Side-chain edits in a minibinder against glycine cleavage system H protein

The target, the lipoyl-binding domain of this protein from Herpetosiphon aurantiacus: SAVVGITEHAQRELGDVVFVELPDVGKSFEVGEPFGTVESVKAVSEIYAPLSGEITEINNEVVDSPELVNEDPYGEGWLAKFS

The starting minibinder, 86 residues long: SNLYNYSPEELEILAKVEENMAEIRLLVLEIRKKFKGSKNEKKIRKRAKAIIKKAVKIRRKALAKPEEKLIEKLKVLIVLLKKIKN

Folding the sequences together gives this model.
Amino acid sequence: SAVVGITEHAQRELGDVVFVELPDVGKSFEVGEPFGTVESVKAVSEIYAPLSGEITEINNEVVDSPELVNEDPYGEGWLAKFS
Amino acid sequence: SNLYNYSPEELEILAKVEENMAEIRLLVLEIRKKFKGSKNEKKIRKRAKAIIKKAVKIRRKALAKPEEKLIEKLKVLIVLLKKIKN
């Protein structure tokens, strides 16, 4: 299983994140397949599955408060969990 | 890969779509900053989120098939965001 998020370096390069879209729990993806989208004032970025598997959890806090990706990328700013 | 196949007219439409999207993203950020800590913060952010979600869908349609009408739809969303901010 894995917890997927955006690194400190990546969030710095993206700039202020204003929109996050994530799939429903239960959806499956192949490694390298885009599963979500992050949009900042500077860029649009697809988020790619790090392994083949099923989404077991989504961080709804980040969907409601996208700045968490910038403020706390390794803590509250996680995006999805895969199994 | 890195290649696209748009006509010059389609590229002009997409440029305007991206300009409007950039303004929408900035307005969402400005709303977040203006209303941080306010009594109605959660309600206001929910309204802004719904608007940018619609804008994102419009951009996706434009990338698939650039059409002038999509520029106008984004302009309506910009007006709505400006009303929220003010």

The site centres on the target's hydrophobic strand residues V18 and F19, bordered by the acidic D16, E21, E39, D64 and E67. Binder helix 1 meets V18 through R25, V28 and L29, while helix 2 meets F19 through I52, K53 and V56. All structures and outcomes here are computed predictions, untested by experiment. Edits always refer to binder residues.

The first mutant is R32Y+K49R. R32 on helix 1 makes a salt bridge with target E67 and a hydrogen bond to the V17 backbone, while K49 on helix 2 touches target V63 and pairs with D64. The result is a predicted gain, and this becomes the running best. Y32 lies against target V18 and P66, and R49 contacts target F19 and V63 while hydrogen bonding to the V20 backbone. Binder K36 also pairs with target E71, and binder R45 bonds to the target's D64 backbone. Better cover of the hydrophobic patch may outweigh the lost salt bridges, though neither edit can be credited alone.

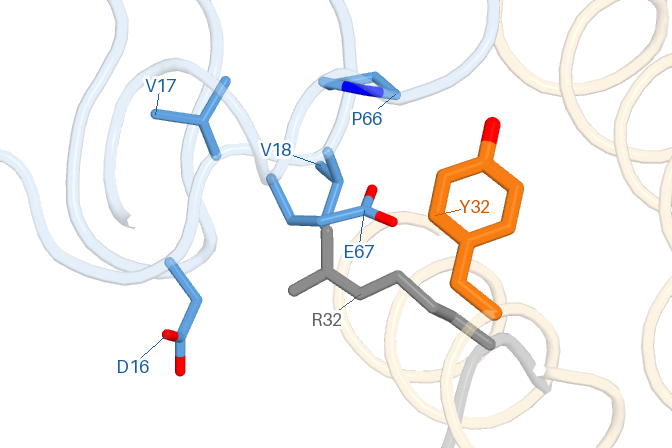
R32Y near target D16, V17, V18, P66 and E67, with the old side chain gray, the new one orange and target residues blue. In every panel, a dashed line is a polar contact in that particular model; the description keeps to bonds found in a majority of the models.

E67K reverses the charge of the binder's own E67, a loop residue with no lasting target contact. It gives a predicted gain and is carried forward. The lysine makes no steady contact either, so contacts don't explain this, although a more positive binder may suit the acidic site.

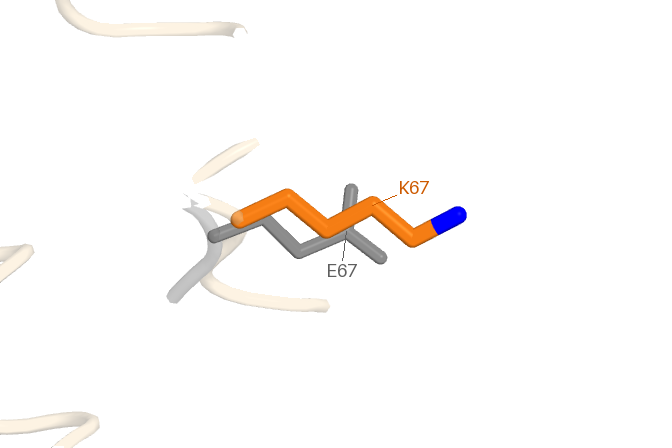
E67K, with no target residue close enough to draw.

R49P+E72A replaces the arginine that reaches target F19, V20 and V63, plus a helix 3 glutamate outside the interface. A large predicted loss follows, with no reliable placement of the binder. Proline is the likelier cause, since it removes the long side chain and tends to break helices.

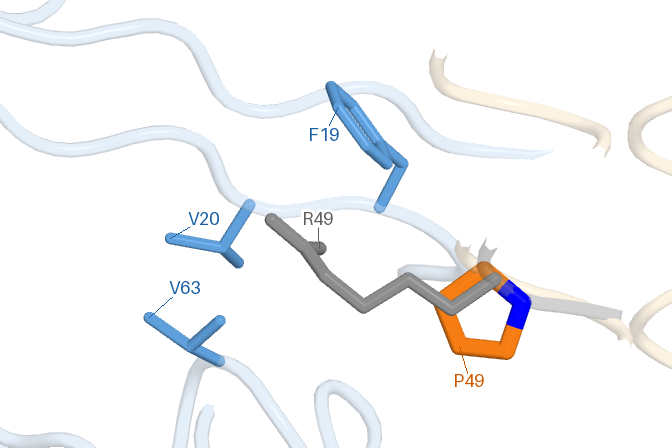
R49P laid onto the earlier pose, beside target F19, V20 and V63.

In L29N+I52V, the original leucine touches target D16, V18 and V41, and the isoleucine touches F19. The predicted loss is large, and the binding position becomes uncertain. One edit adds polarity and the other shortens a side chain, so both plausibly weaken the hydrophobic centre.

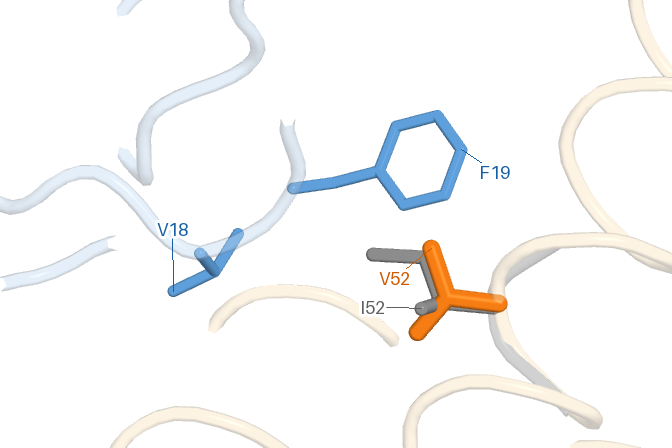
I52V laid onto the earlier pose, with target V18 and F19.

L29F+R47I changes that same leucine along with R47, which has no steady target partner. This brings a large predicted loss and no dependable complex. Phenylalanine may fit poorly between target V18 and V41 despite being hydrophobic, but removing R47's charge could also matter.

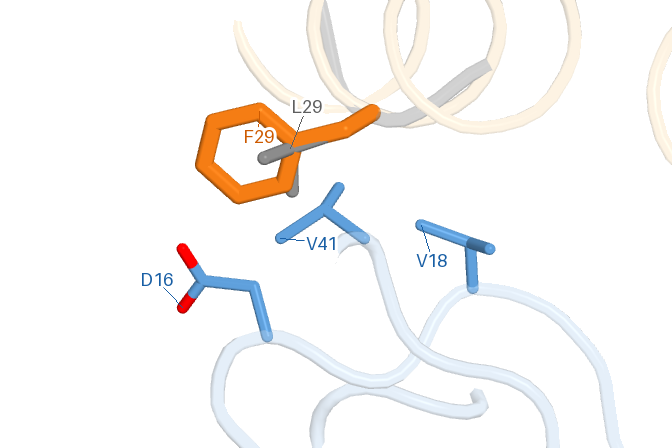
L29F laid onto the earlier pose, near target D16, V18 and V41.

V56L+R59A alters helix 2, where V56 rests on target F19 and R59 only grazes target V44. The mutant suffers a large predicted loss, leaving no trustworthy contacts to inspect. Leucine may crowd F19, though its effect can't be separated from that of the missing arginine.

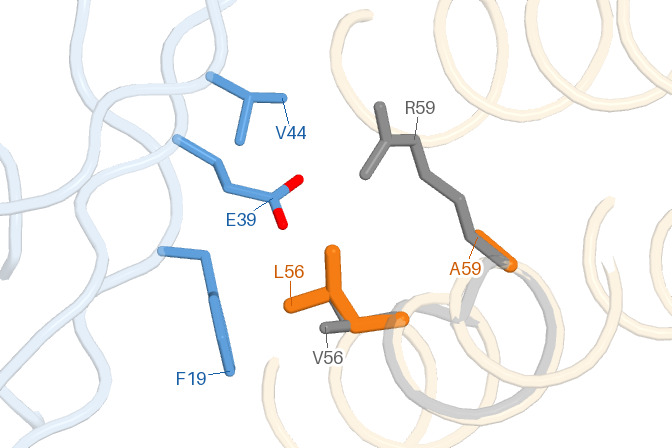
V56L+R59A laid onto the earlier pose, with target F19, E39 and V44.

Next is R45K+I52V. R45 pairs with target E67 and bonds to the D64 backbone, while I52 sits against target F19. Together these conservative edits cause a large predicted loss, without a settled binding mode. Lysine may not reproduce arginine's forked hydrogen bonding, but I52V also appeared in an earlier loss and could be responsible.

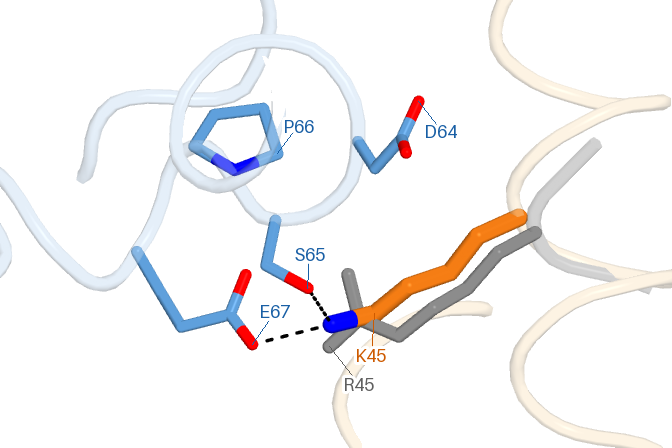
R45K beside target D64, S65, P66 and E67.

V56H changes only the valine next to target F19. That is enough for a large predicted loss, and the binder no longer docks convincingly. As with leucine, the suggestion is that this spot has little room for a bigger side chain, and histidine adds polarity too.

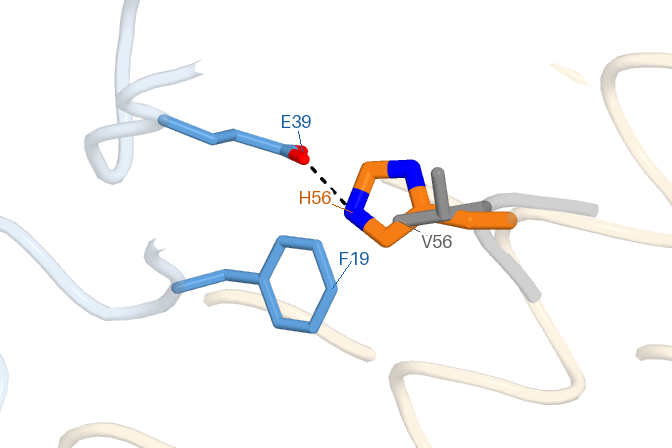
V56H with target F19 and E39.

K53N+R59E replaces a lysine lying along target F19 and the arginine that skims target V44. The outcome is a large predicted loss with no clear placement. The pair makes helix 2 considerably less positive, which probably suits this acidic surface poorly.

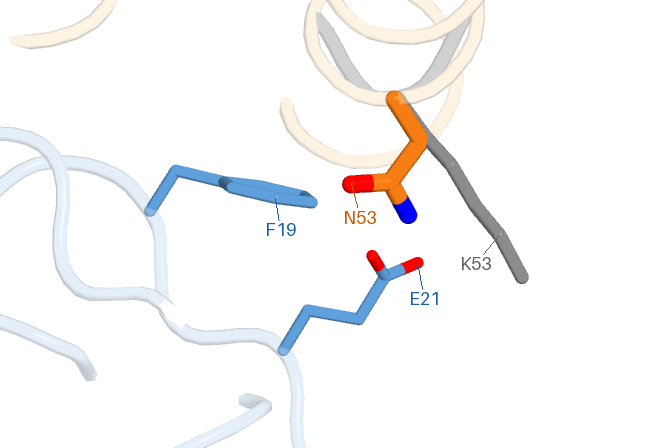
K53N laid onto the earlier pose, near target F19 and E21.

L3N+E72P edits a loop leucine and a helix 3 glutamate, neither in steady contact with the target. It yields a predicted gain, and both edits join the running best. The new residues also stay out of the interface, so contacts offer no explanation.

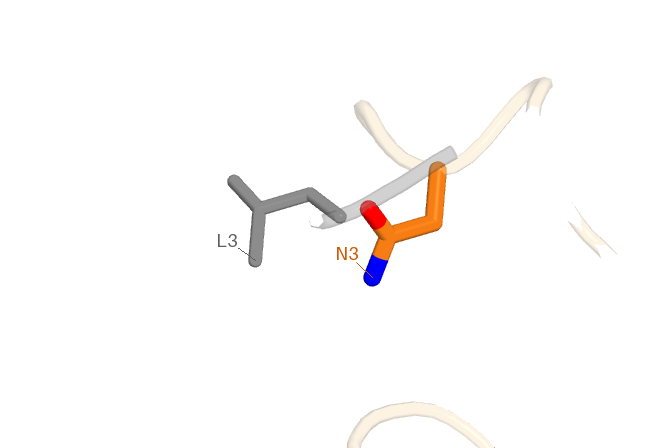
L3N, with no target residue near enough to show.

V28L+K53Y enlarges the residues touching target V18 and F19, respectively. The predicted loss is large, and no reliable arrangement emerges. Extra bulk at either position might keep the helices from seating against the strand.

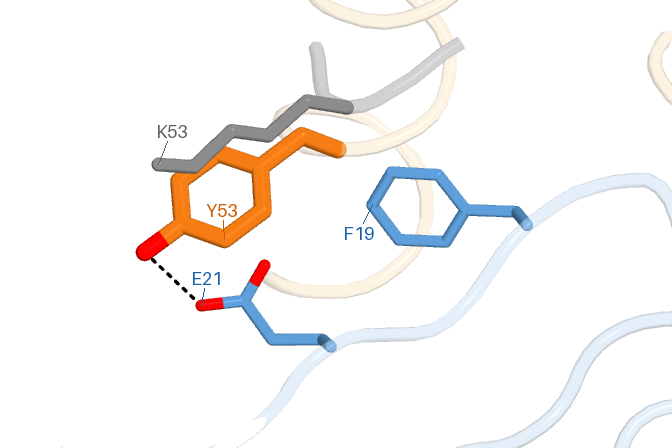
K53Y beside target F19 and E21.

R49L+K53M swaps two basic neighbours of target F19 for hydrophobic residues, including the arginine bonded to the V20 backbone. This produces a large predicted loss, and the binder shifts. L49 now touches target D16 and V18, M53 touches V18, and helix 1 slides toward target S40, V41 and K42. Leucine's side chain cannot make the backbone hydrogen bond, which may help hold the binder in register.

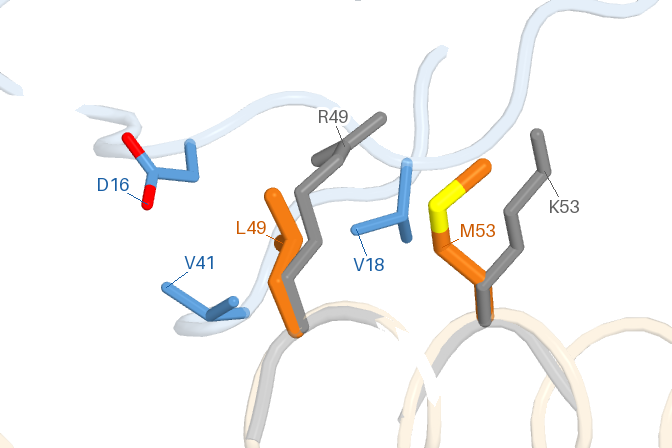
R49L+K53M with the old binder laid onto the new pose, near target D16, V18 and V41.

K53I changes just the lysine alongside target F19. The prediction is essentially unchanged, so the running best keeps K53. Isoleucine still touches F19, although binder Y32 loses its contact with target V18. The lysine's contribution here probably comes mostly from its hydrocarbon stem.

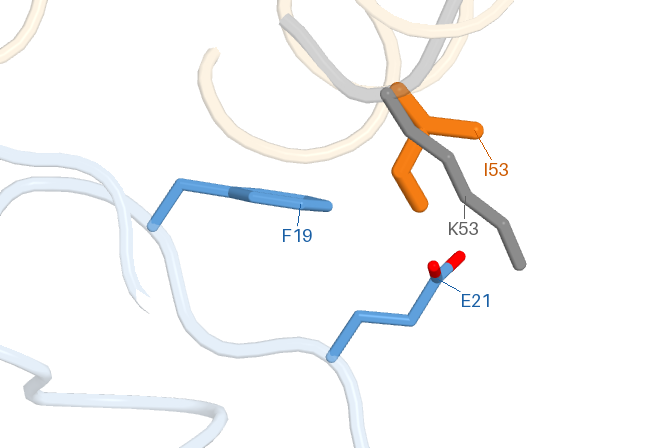
K53I with target F19 and E21.

R25A+Y32R removes an arginine that touches target V18 and pairs with E39, and reverts the tyrosine lying on target V18 and P66. A large predicted loss results, with the binding position unresolved. Both edits probably uncover V18, and alanine cannot form the salt bridge.

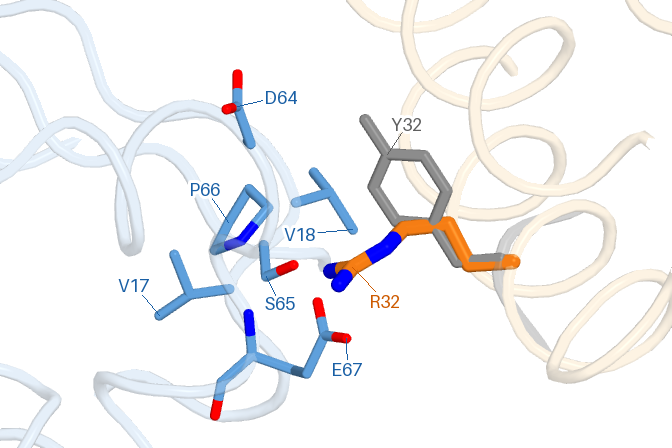
Y32R laid onto the earlier pose, with target V17, V18, D64, S65, P66 and E67.

R25H+R45Y puts rings in place of the arginines paired with target E39 and E67. It gives a large predicted loss and no credible docking. Neither replacement is normally positive, so losing salt bridges on both sides of the patch is a reasonable explanation.

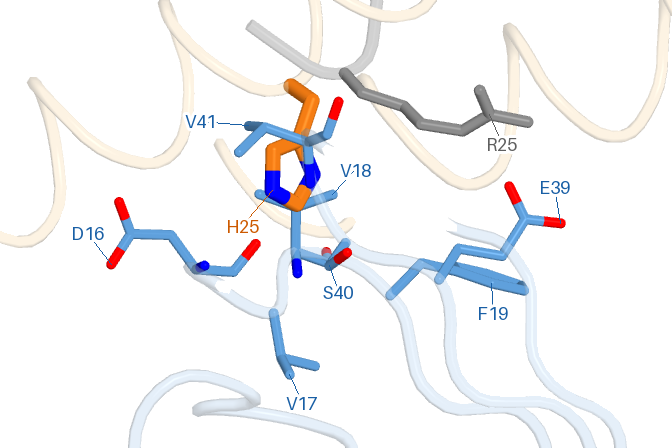
R25H laid onto the earlier pose, with target residues including V18, E39, S40 and V41.

R49S+K53N puts short polar side chains at two positions contacting target F19, with R49 also reaching V20 and V63. This is a predicted loss, though a more moderate one. S49 has no steady partner, N53 still touches F19, and target V18 gains contact with binder I52 while losing Y32. Serine's short reach looks the likelier problem, but the edits aren't separated.

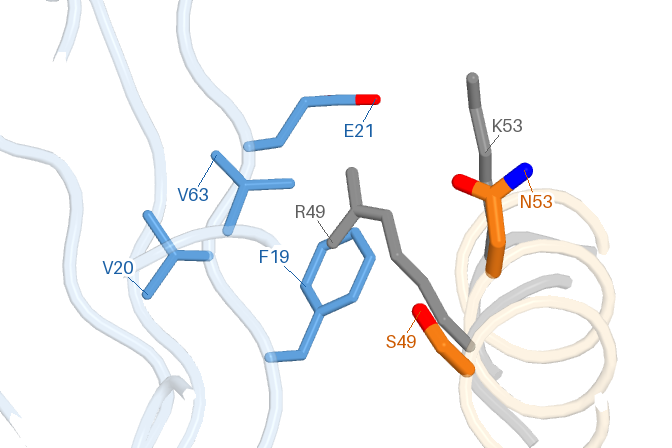
R49S+K53N near target F19, V20, E21 and V63.

K53R+V56F enlarges two helix 2 residues that lean on target F19. The predicted loss is large, and the binder adopts a different pose. R53 bonds to the target's V18 backbone and touches V18 and P66, while F56 meets target V18, F19 and E39. The ring may not fit the original arrangement, consistent with the other larger residues tried at 56.

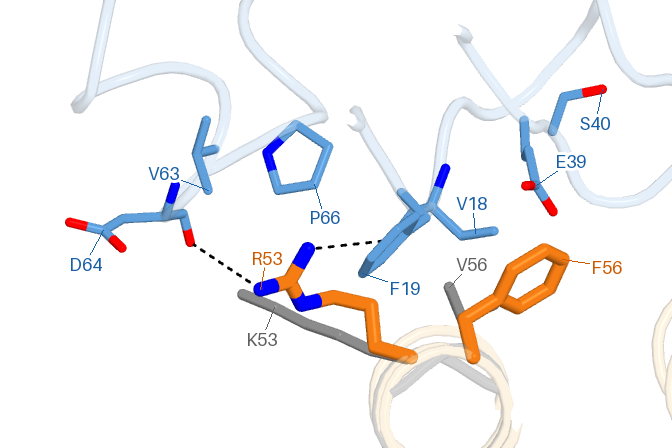
K53R+V56F with the old binder laid onto the new pose, among target residues including V18, F19, E39 and P66.

R25Q+I52Q replaces the arginine at target V18 and E39 and the isoleucine at target F19. The mutant shows a large predicted loss and cannot be placed with confidence. Glutamine lacks the charge of one and the hydrophobicity of the other, and either could matter.

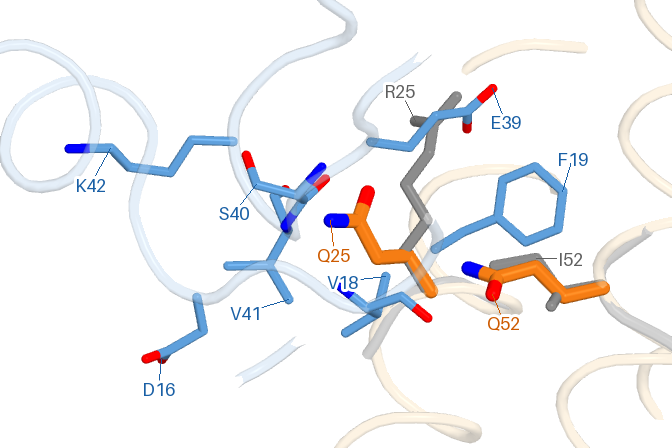
R25Q+I52Q laid onto the earlier pose, with target residues including V18, F19 and E39.

The overall best carries L3N+R32Y+K49R+E67K+E72P, a large predicted gain over the start, with a confidently modelled interface. Its sequence is: SNNYNYSPEELEILAKVEENMAEIRLLVLEIYKKFKGSKNEKKIRKRARAIIKKAVKIRRKALAKPKEKLIPKLKVLIVLLKKIKN

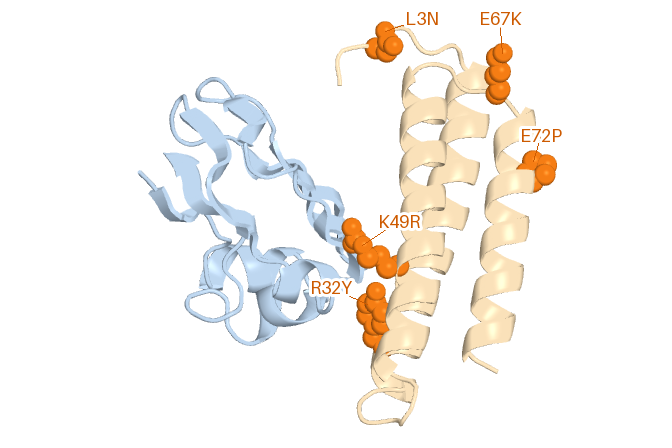
The final complex, with the target pale blue, the binder pale orange and side chains that differ from the start as orange spheres.

The predictions favor a binder that fits closely over target V18 and F19, using aliphatic side chains like V28, L29, I52 and the compact V56. They prefer Y32 and R49 as a pair, extending that cover to target P66 and bonding to the V20 backbone. Around the edge, binder arginines 25, 45 and 60 pair with target E39, E67 and E21, respectively. R60 also bonds to target T37, but is never varied. Binder position 53 accepts lysine or isoleucine, and positions outside the interface can offer gains too.

They disfavor extra bulk or polarity in the hydrophobic centre, proline at 49, and removal of the interface arginines. Among these warnings only V56H rests on a single edit, so the rest are inferences from pairs.